A lone tryptophan lay in a loop amid aspartates and glutamates, marking an otherwise largely acidic site on the target, a BrnT family toxin from Rhodobium. A helical minibinder of 92 residues faced this site with its first two helices. Every structure and outcome described here came from computation, and none from experiment.

Target sequence: MRFLESQEFPEFEWNERKSESNLEKHGFDFDDAISVFEQPHLVDPCDFPDEERLLAIGLLEGVEIAVIYTIRNQNCRVISARRARKNERRAYHQAIRWLEGEGQDRLGTGQKPDR

Starting binder: QTLQEVIQSIMRELRRDLKKYFKSGDDYKRFMNEYRREQRENRGSPRSKIEEFMEAVRDLYRSKRVKMTERDYERMLERGREFIERLERLEQ

In silico complex, binder last:
């Protein structure tokens, strides 16, 4: 599990009908969803033998969403997108807090733990 | 509520308004990948993001890559101006 400030891909790909269905179901399409890659987001790799699947948890207009994707020839192929589940939102916010707290803890070794 | 969230909302509306004028979803995706590539090379302000998108819309219209009537195009330009004015008020 990794936390990234941003990630760039040469191109994005997806099934257009799935993207349109997502807009109808969730109020955002895949074109909206990929904005999570321009902002801090959590990435969880998937151990799938024939396909590398990744889950990104990040914000779309202040709302936590989950983007399932794979990397093909360095391009990002979006498989699905939805609102983040409760445990995914918790993991995302914990990662944000740990990163901020670790920066402060690293600077003031021994000062933060008692607090 | 943040400026970032407002910009995201504006760009979503502009993209959605534009998308329906492409002949196919593949043509739209190709355009958006081109546009994103150019945007990564520019370090513009929020205002310039909208302006650059609207310039890209002008290029699409003039090259006939999209199915826009002149009236459709003029409406897109008006929407772009309204969003820029909205951003300017928020930045004051």
């Amino acid at each position: 599990m990794r936390f990234l400030e941003s990630q760039e891909f040469p191109e994005f790909e997806w099934n257009e009908r799935k993207s349109e269905s997502n807009l109808e179901k969730h109020g955002f399409d895949f074109d909206d969803a990929i904005s999570v890659f321009e902002q801090p987001h959590l990435v969880d790799p998937c151990d799938f033998p024939d396909e590398e699947r990744l889950l990104a948890i990040g914000l779309l207009e202040g709302v936590e969403i989950a983007v399932i994707y794979t990397i093909r020839n360095q391009n990002c192929r979006v498989i699905s997108a939805r609102r983040a589940r409760k445990n995914e939102r918790r993991a995302y916010h914990q990662a944000i807090r740990w990163l901020e707290g670790e920066g402060q803890d690293r600077l003031g070794t021994g000062q933060k733990p008692d607090r | 509520q943040t400026l970032q969230e407002v910009i995201q909302s504006i760009m979503r509306e502009l993209r959605r308004d534009l998308k329906k004028y492409f002949k196919s979803g593949d043509d739209y995706k190709r355009f958006m990948n081109e546009y994103r590539r150019e945007q990564r090379e520019n370090r513009g302000s929020p205002r310039s993001k909208i302006e650059e998108f609207m310039e890209a819309v002008r290029d699409l219209y003039r090259s006939k890559r999209v199915k826009m009537t002149e009236r459709d195009y003029e409406r897109m330009l008006e929407r772009g101006r309204e969003f820029i004015e909205r951003l300017e008020r928020l930045e004051q």

Each mutant was made from the best design so far and compared with it. All mutations were in the binder.

## Mutant 1: p.Lys29Met + p.Asp59Glu

Lys29, in helix 2, rested against the target's Trp14 and hydrogen-bonded to its backbone. Asp59, in helix 3, had no lasting contact with the target.

This mutant was predicted to bind more tightly than the starting design, and both mutations were carried forward. Met29 gave up the hydrogen bond but stayed against Trp14, while Glu59 remained off the interface. An uncharged, flexible side chain may suit the indole ring better, although neither mutation was tested alone.

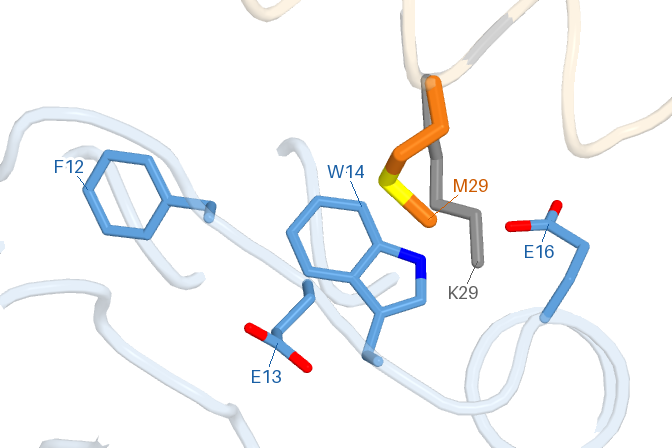
The p.Lys29Met mutation, with the old side chain in gray, the new one in orange, and target residues Phe12, Glu13, Trp14 and Glu16 in blue. These views use one predicted model apiece and draw its polar contacts as dashes; the discussion ignores those that don't recur across predictions.

## Mutant 2: p.Gln8Lys + p.Arg15Lys + p.Arg40Trp

In helix 1, Gln8 grazed the target's Ser35, Gln39 and Glu61, and Arg15 formed a salt bridge with its Asp32. Arg40, in helix 2, lay against target Glu8 and hydrogen-bonded to the backbone of Phe9 and Pro10.

When these mutations were introduced, predicted binding declined steeply, and they were dropped. Lys8 only brushed Gln39, Lys15 paired with target Asp31, and Trp40 leaned on Phe9 and Pro10 without the hydrogen bonds. Binder Arg16 also left target Leu23. New salt bridges from binder Lys19 and Arg43 apparently could not compensate.

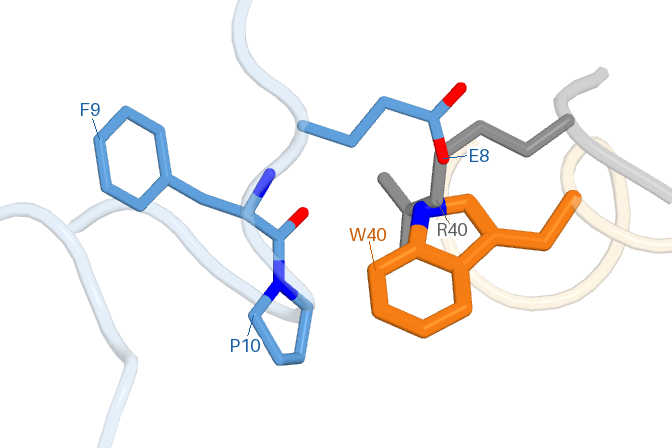
The p.Arg40Trp mutation beside target Glu8, Phe9 and Pro10.

## Mutant 3: p.Arg12Tyr + p.Arg15Glu + p.Arg37Asn

Arg12 formed salt bridges with the target's Asp32 and Glu61 and a hydrogen bond to its Gly27 backbone. Arg15 also paired with Asp32, while Arg37 skimmed target Pro10 and Glu11.

Modelled binding worsened greatly, and the mutant was discarded. It could not be placed reliably on the target, so its contacts were unknown. Removing three positive charges and adding a negative one probably made it a poor match for the acidic surface.

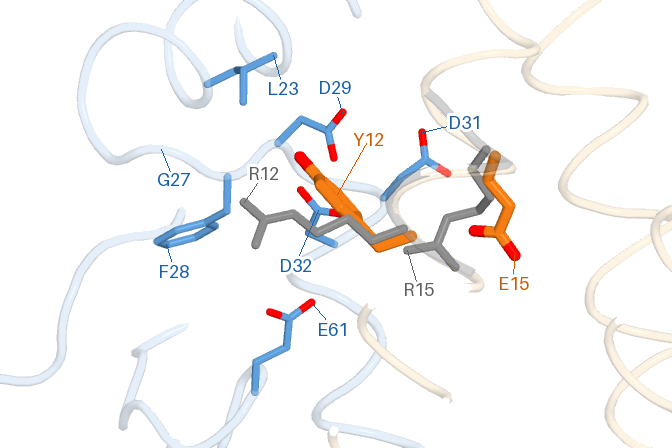
The p.Arg12Tyr + p.Arg15Glu mutations, laid onto the earlier design's pose near target Gly27, Asp29, Asp31, Asp32 and Glu61.

## Mutant 4: p.Asn33Lys

Asn33, in helix 2, met a target strand, touching Glu11 and hydrogen-bonding to the backbone of Phe12.

The predicted outcome was a large loss of affinity, so Asn33 stayed. No dependable bound arrangement emerged. Lysine might seem a natural partner for Glu11, but a short amide probably fitted the strand's backbone in a way that a long, charged chain could not. Even on an acidic target, local geometry can outweigh charge.

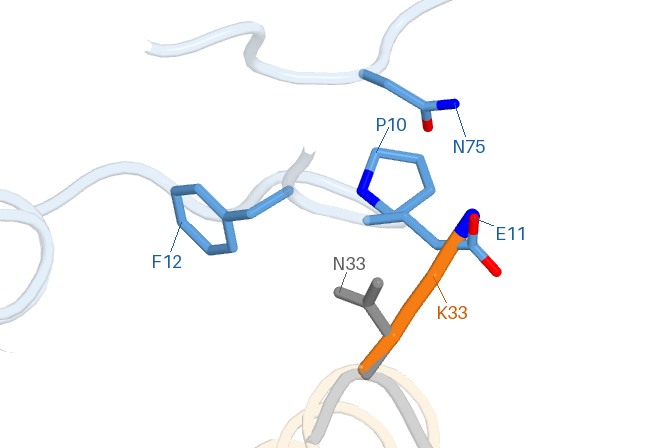
The p.Asn33Lys mutation, laid onto the earlier design's pose near target Pro10, Glu11, Phe12 and Asn75.

## Mutant 5: p.Gly25Ser + p.Phe83Gly + p.Leu87Val

Gly25 sat in helix 2, and Phe83 and Leu87 in helix 4. None touched the target consistently.

The mutant was computed to bind more tightly and became the best design so far. Ser25 now rested against target Glu16, while Gly83 and Val87 stayed out of contact. Binder Lys19 gained a salt bridge to target Glu20, and binder Arg12 lost its hydrogen bond to Gly27. The added contacts may have helped, but an indirect effect from helix 4 could not be excluded.

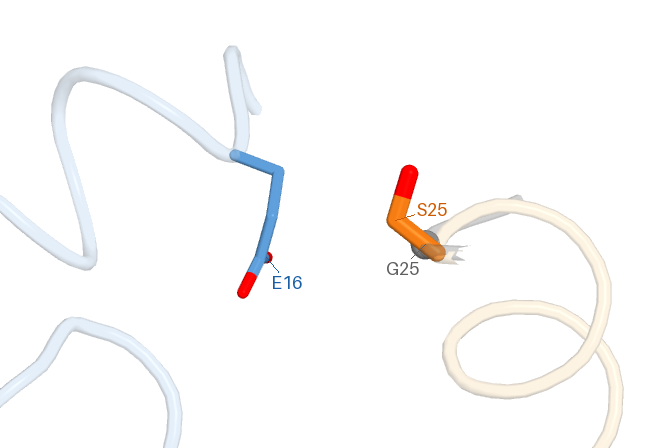
The p.Gly25Ser mutation beside target Glu16.

## Mutant 6: p.Glu5Gly + p.Arg15Glu + p.Met29Val

Glu5 touched the target's Glu61, and Met29 lay against its Glu13 and Trp14. Arg15 by now formed salt bridges with target Asp29, Asp31 and Asp32.

With these mutations in place, expected binding fell sharply, and none was kept. The binder found no convincing position on the target. Glu15 was probably repelled by the aspartate cluster. Glycine may also have loosened helix 1, and valine may have been too short to reach Trp14.

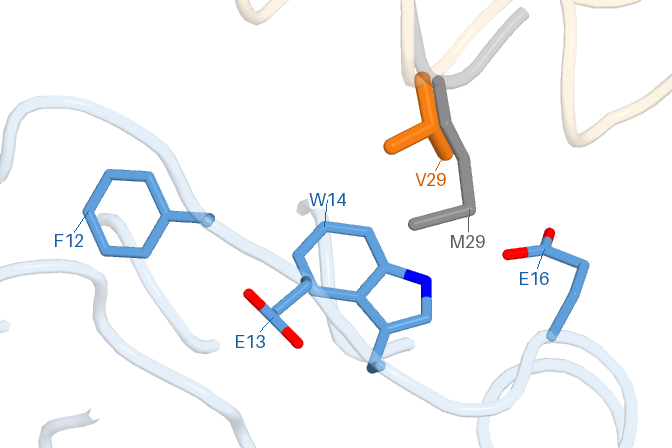
The p.Met29Val mutation with target Phe12, Glu13, Trp14 and Glu16.

## Mutant 7: p.Arg12Lys + p.Arg15Lys + p.Arg43Leu

Arg12 paired with the target's Asp32 and Glu61, and Arg15 with its aspartate cluster. Arg43, in a loop, had no regular partner.

Predicted binding became much worse, and the arginines were retained. Lys12 kept the Glu61 salt bridge and reached the target's Gly27 backbone, but no longer bridged to Asp32. Lys15 engaged only Asp31, Leu43 made no lasting contact, and binder Lys19 lost target Glu20. Lysine preserves charge, but its compact amine probably could not span neighboring carboxylates as arginine's broad guanidinium group did.

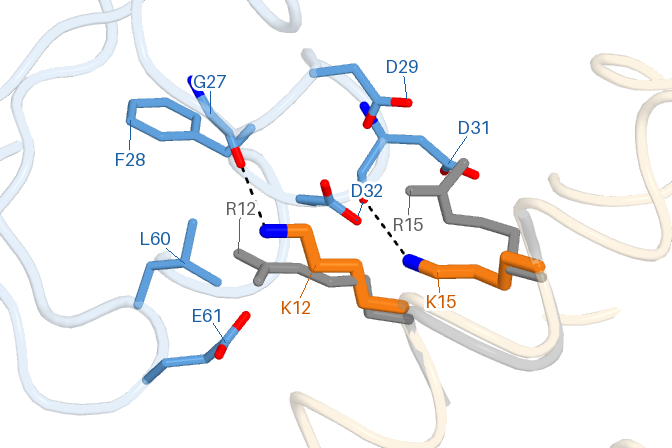
The p.Arg12Lys + p.Arg15Lys mutations with target Gly27, Asp29, Asp31, Asp32 and Glu61.

## Mutant 8: p.Arg15Trp + p.Tyr28Val + p.Met32Tyr

These positions converged on the target's Asp31. Arg15 bridged to it and the neighboring aspartates, Tyr28 lay against it and supplied a hydrogen bond, and Met32 touched it lightly.

A large loss of affinity was predicted, and the mutant was set aside. Its placement was too uncertain for contacts to be read. Tryptophan lacks arginine's charge and valine lacks tyrosine's hydroxyl, so Asp31 plausibly lost polar partners, while the new rings may have crowded it.

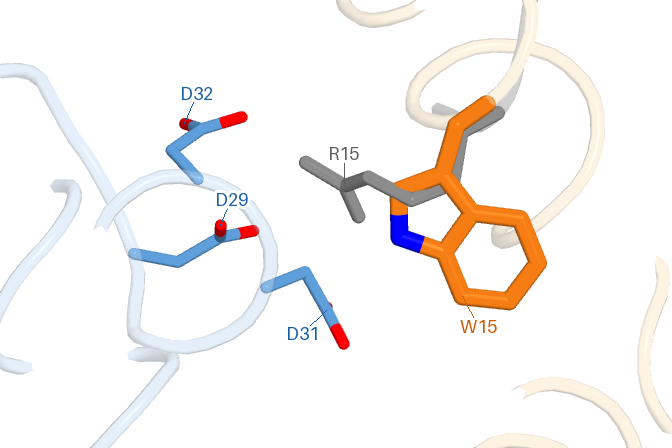
The p.Arg15Trp mutation with target Asp29, Asp31 and Asp32.

## Mutant 9: p.Tyr35Phe

Tyr35 belonged to helix 2 but made no persistent contact with the target.

The mutant was predicted to bind about as well as the best design so far, and it was not adopted. Phe35 also stayed clear of the target, suggesting that the missing hydroxyl had contributed little to the interface.

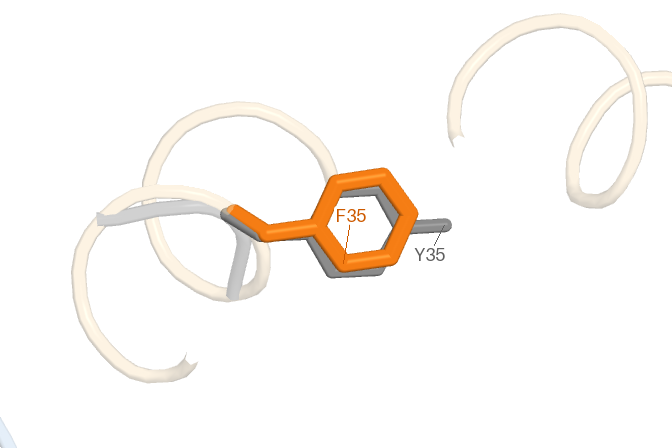
The p.Tyr35Phe mutation, with no target residue close enough to be drawn.

## Mutant 10: p.Ser48Gly

Ser48 lay in a binder loop, without a steady partner on the target.

When glycine was introduced, computed binding held steady, and the serine was left in place. Gly48 made no lasting contact either, so any added flexibility seemed to matter little to the binding face.

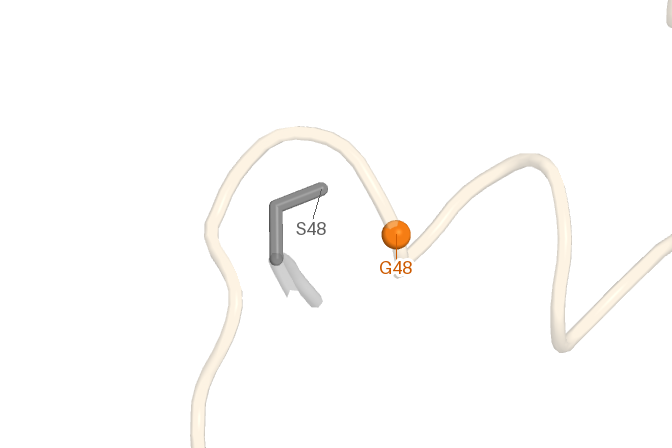
The p.Ser48Gly mutation, with no target residue near enough to appear.

## Mutant 11: p.Lys19Tyr + p.Asn33Phe + p.Arg36Trp

Lys19 formed salt bridges with the target's Glu16 and Glu20, and Asn33 met its strand at Glu11 and Phe12. Arg36 lay across target Phe12 and Ile34 while pairing with Asp31.

Modelled binding worsened severely, and the mutations were rejected. No trustworthy complex was obtained. The aromatic rings offered hydrophobic surface, but probably could not replace the salt bridges or the backbone hydrogen bond, and their bulk may have kept the helices from seating.

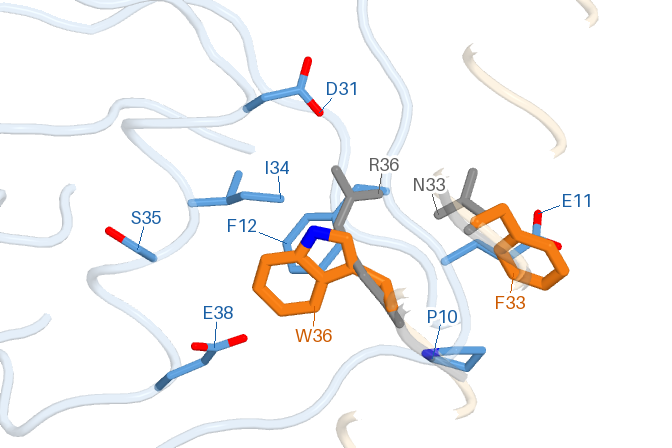
The p.Asn33Phe + p.Arg36Trp mutations, laid onto the earlier design's pose near target Glu11, Phe12, Asp31 and Ile34.

## Mutant 12: p.Glu5His + p.Ser9Ala + p.Arg16Phe

Glu5 touched the target's Glu61, to which the backbone of Ser9 made a hydrogen bond. Arg16 rested on target Leu23 and paired with Asp32.

The prediction was a large drop in affinity, leaving the best design so far unchanged. His5 still touched Glu61, but Ala9 had no steady contact and Phe16 merely grazed Leu23. Arginine likely suited position 16 because it offered both a hydrocarbon stem for leucine and a charge for aspartate, though its share of the loss was not isolated.

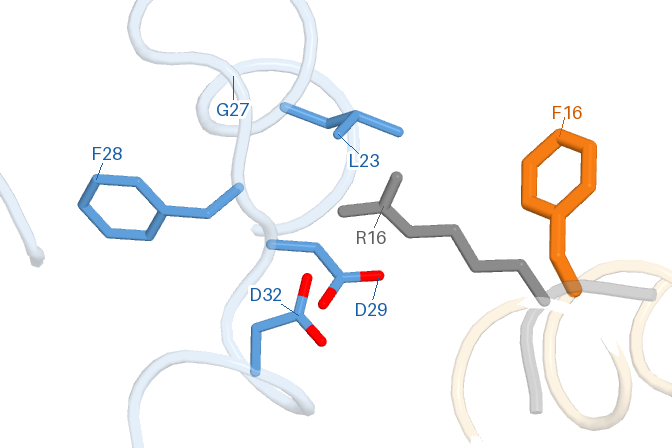
The p.Arg16Phe mutation with target Leu23, Gly27, Phe28, Asp29 and Asp32.

## Mutant 13: p.Arg15Asn + p.Arg40Glu + p.Lys49Leu

Arg15 engaged the target's aspartate cluster, and Arg40 met its Glu8 and the backbone of Phe9 and Pro10. Lys49, in helix 3, paired with target Glu38.

This mutant was expected to bind far more loosely and was not kept. Asn15 scarcely reached Asp31, Glu40 put a negative charge against Glu8, and Leu49 lost contact. Among smaller shifts, binder Lys19 traded target Glu20 for Asp31. Lost salt bridges and new repulsion probably acted together.

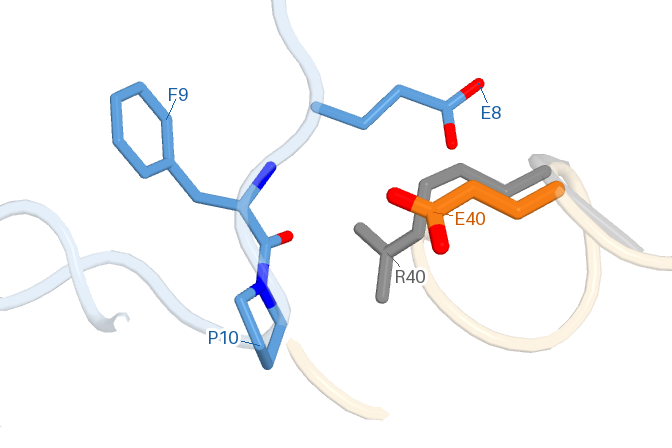
The p.Arg40Glu mutation beside target Glu8, Phe9 and Pro10.

## Mutant 14: p.Gln8Asn

Gln8, in helix 1, lay against the target's Glu61 and hydrogen-bonded to its backbone.

When asparagine was introduced, predicted binding improved, and this became the best design so far. Asn8, shorter by a methylene group, hydrogen-bonded to the Glu61 side chain instead. Binder Lys19 settled against target Glu16, while binder Glu5 eased off Glu61 and binder Arg40 lost its bond to Phe9. The shorter amide may have allowed helix 1 to sit more comfortably.

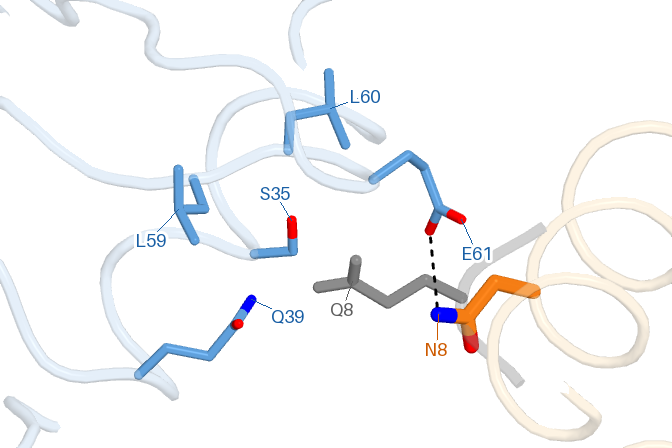
The p.Gln8Asn mutation with target Ser35, Gln39, Leu59, Leu60 and Glu61.

## Mutant 15: p.Arg15Lys

Arg15 still formed salt bridges with the target's Asp29, Asp31 and Asp32. Until now it had been mutated only alongside other residues.

Computed binding with lysine was far worse, so Arg15 remained. Lys15 made no lasting target contact. Binder Asn8 lost its hydrogen bond to Glu61 and binder Lys19 its bridge to Glu20, although binder Arg12 and Arg40 regained some contacts. Since the charge was unchanged, arginine's reach and forked, hydrogen-bonding tip were probably what mattered.

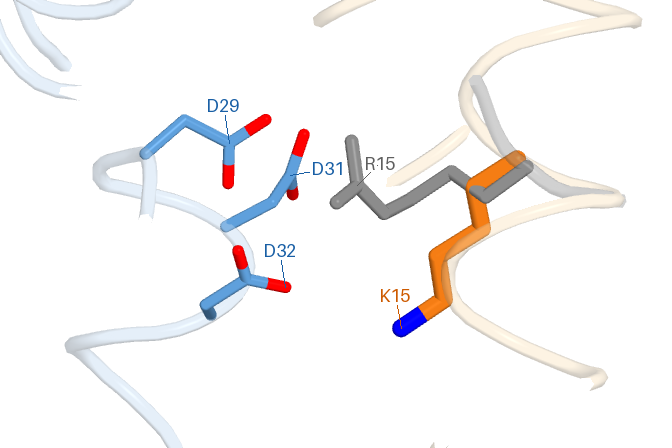
The p.Arg15Lys mutation with target Asp29, Asp31 and Asp32.

## Mutant 16: p.Glu5Asp + p.Arg12Asp

Glu5 sat near the like charge of the target's Glu61. Arg12 lay against target Asp32 and Glu61, forming a salt bridge with the latter.

The predicted outcome was a large loss of affinity, and neither mutation was retained. Asp5 only brushed Glu61, while Asp12 placed a carboxylate close to both Asp32 and Glu61. Turning attraction into repulsion was a likely cause, though the mutations were not tested separately.

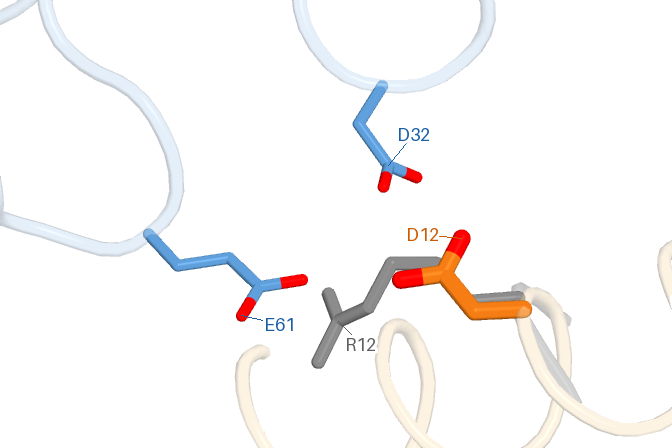
The p.Arg12Asp mutation with target Asp32 and Glu61.

## The resulting design

The best design overall was mutant 14, which was predicted to bind far better than the start. It carried p.Gln8Asn + p.Gly25Ser + p.Lys29Met + p.Asp59Glu + p.Phe83Gly + p.Leu87Val.

Final binder: QTLQEVINSIMRELRRDLKKYFKSSDDYMRFMNEYRREQRENRGSPRSKIEEFMEAVRELYRSKRVKMTERDYERMLERGREGIERVERLEQ

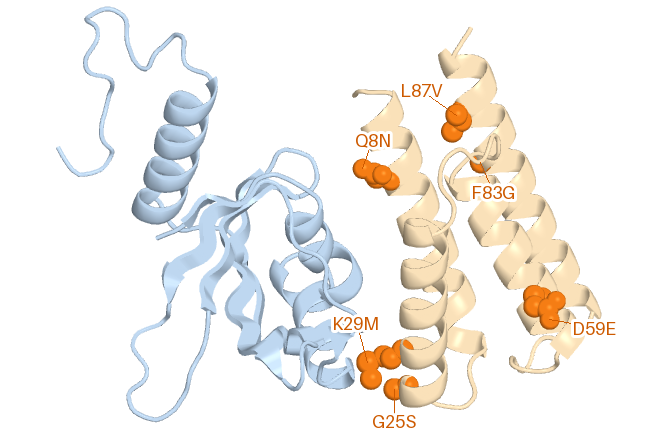
The whole final complex, with the target in pale blue, the binder in pale orange, and side chains that differ from the start as orange spheres.

The predictions favored a positively charged face fitted closely to the target's acids. On helix 1, the clearest preference was for Arg15 against target Asp29, Asp31 and Asp32, where even lysine was a poor substitute. Around it, binder Arg12 met Asp32 and Glu61, Arg16 met Leu23, Asp29 and Asp32, and Lys19 met Glu16 and Glu20. On helix 2, binder Tyr28 and Arg36 gave Asp31 further polar partners, and Arg40 rested on Glu8. Support for these surrounding positions came only from combined mutations.

Elsewhere the predictions favored neutral side chains, notably short amides at binder position 8, facing Glu61, and position 33, facing the Phe12 backbone. Met29 against target Trp14 and Ser25 against target Glu16 both belonged to favored combinations. Small changes off the interface, at positions 35 and 48, made little difference. The designs to avoid, by these predictions, put acids opposite the target's acids, swapped interface arginines for lysines or aromatic rings, or placed a long, charged side chain where Asn33 met the strand.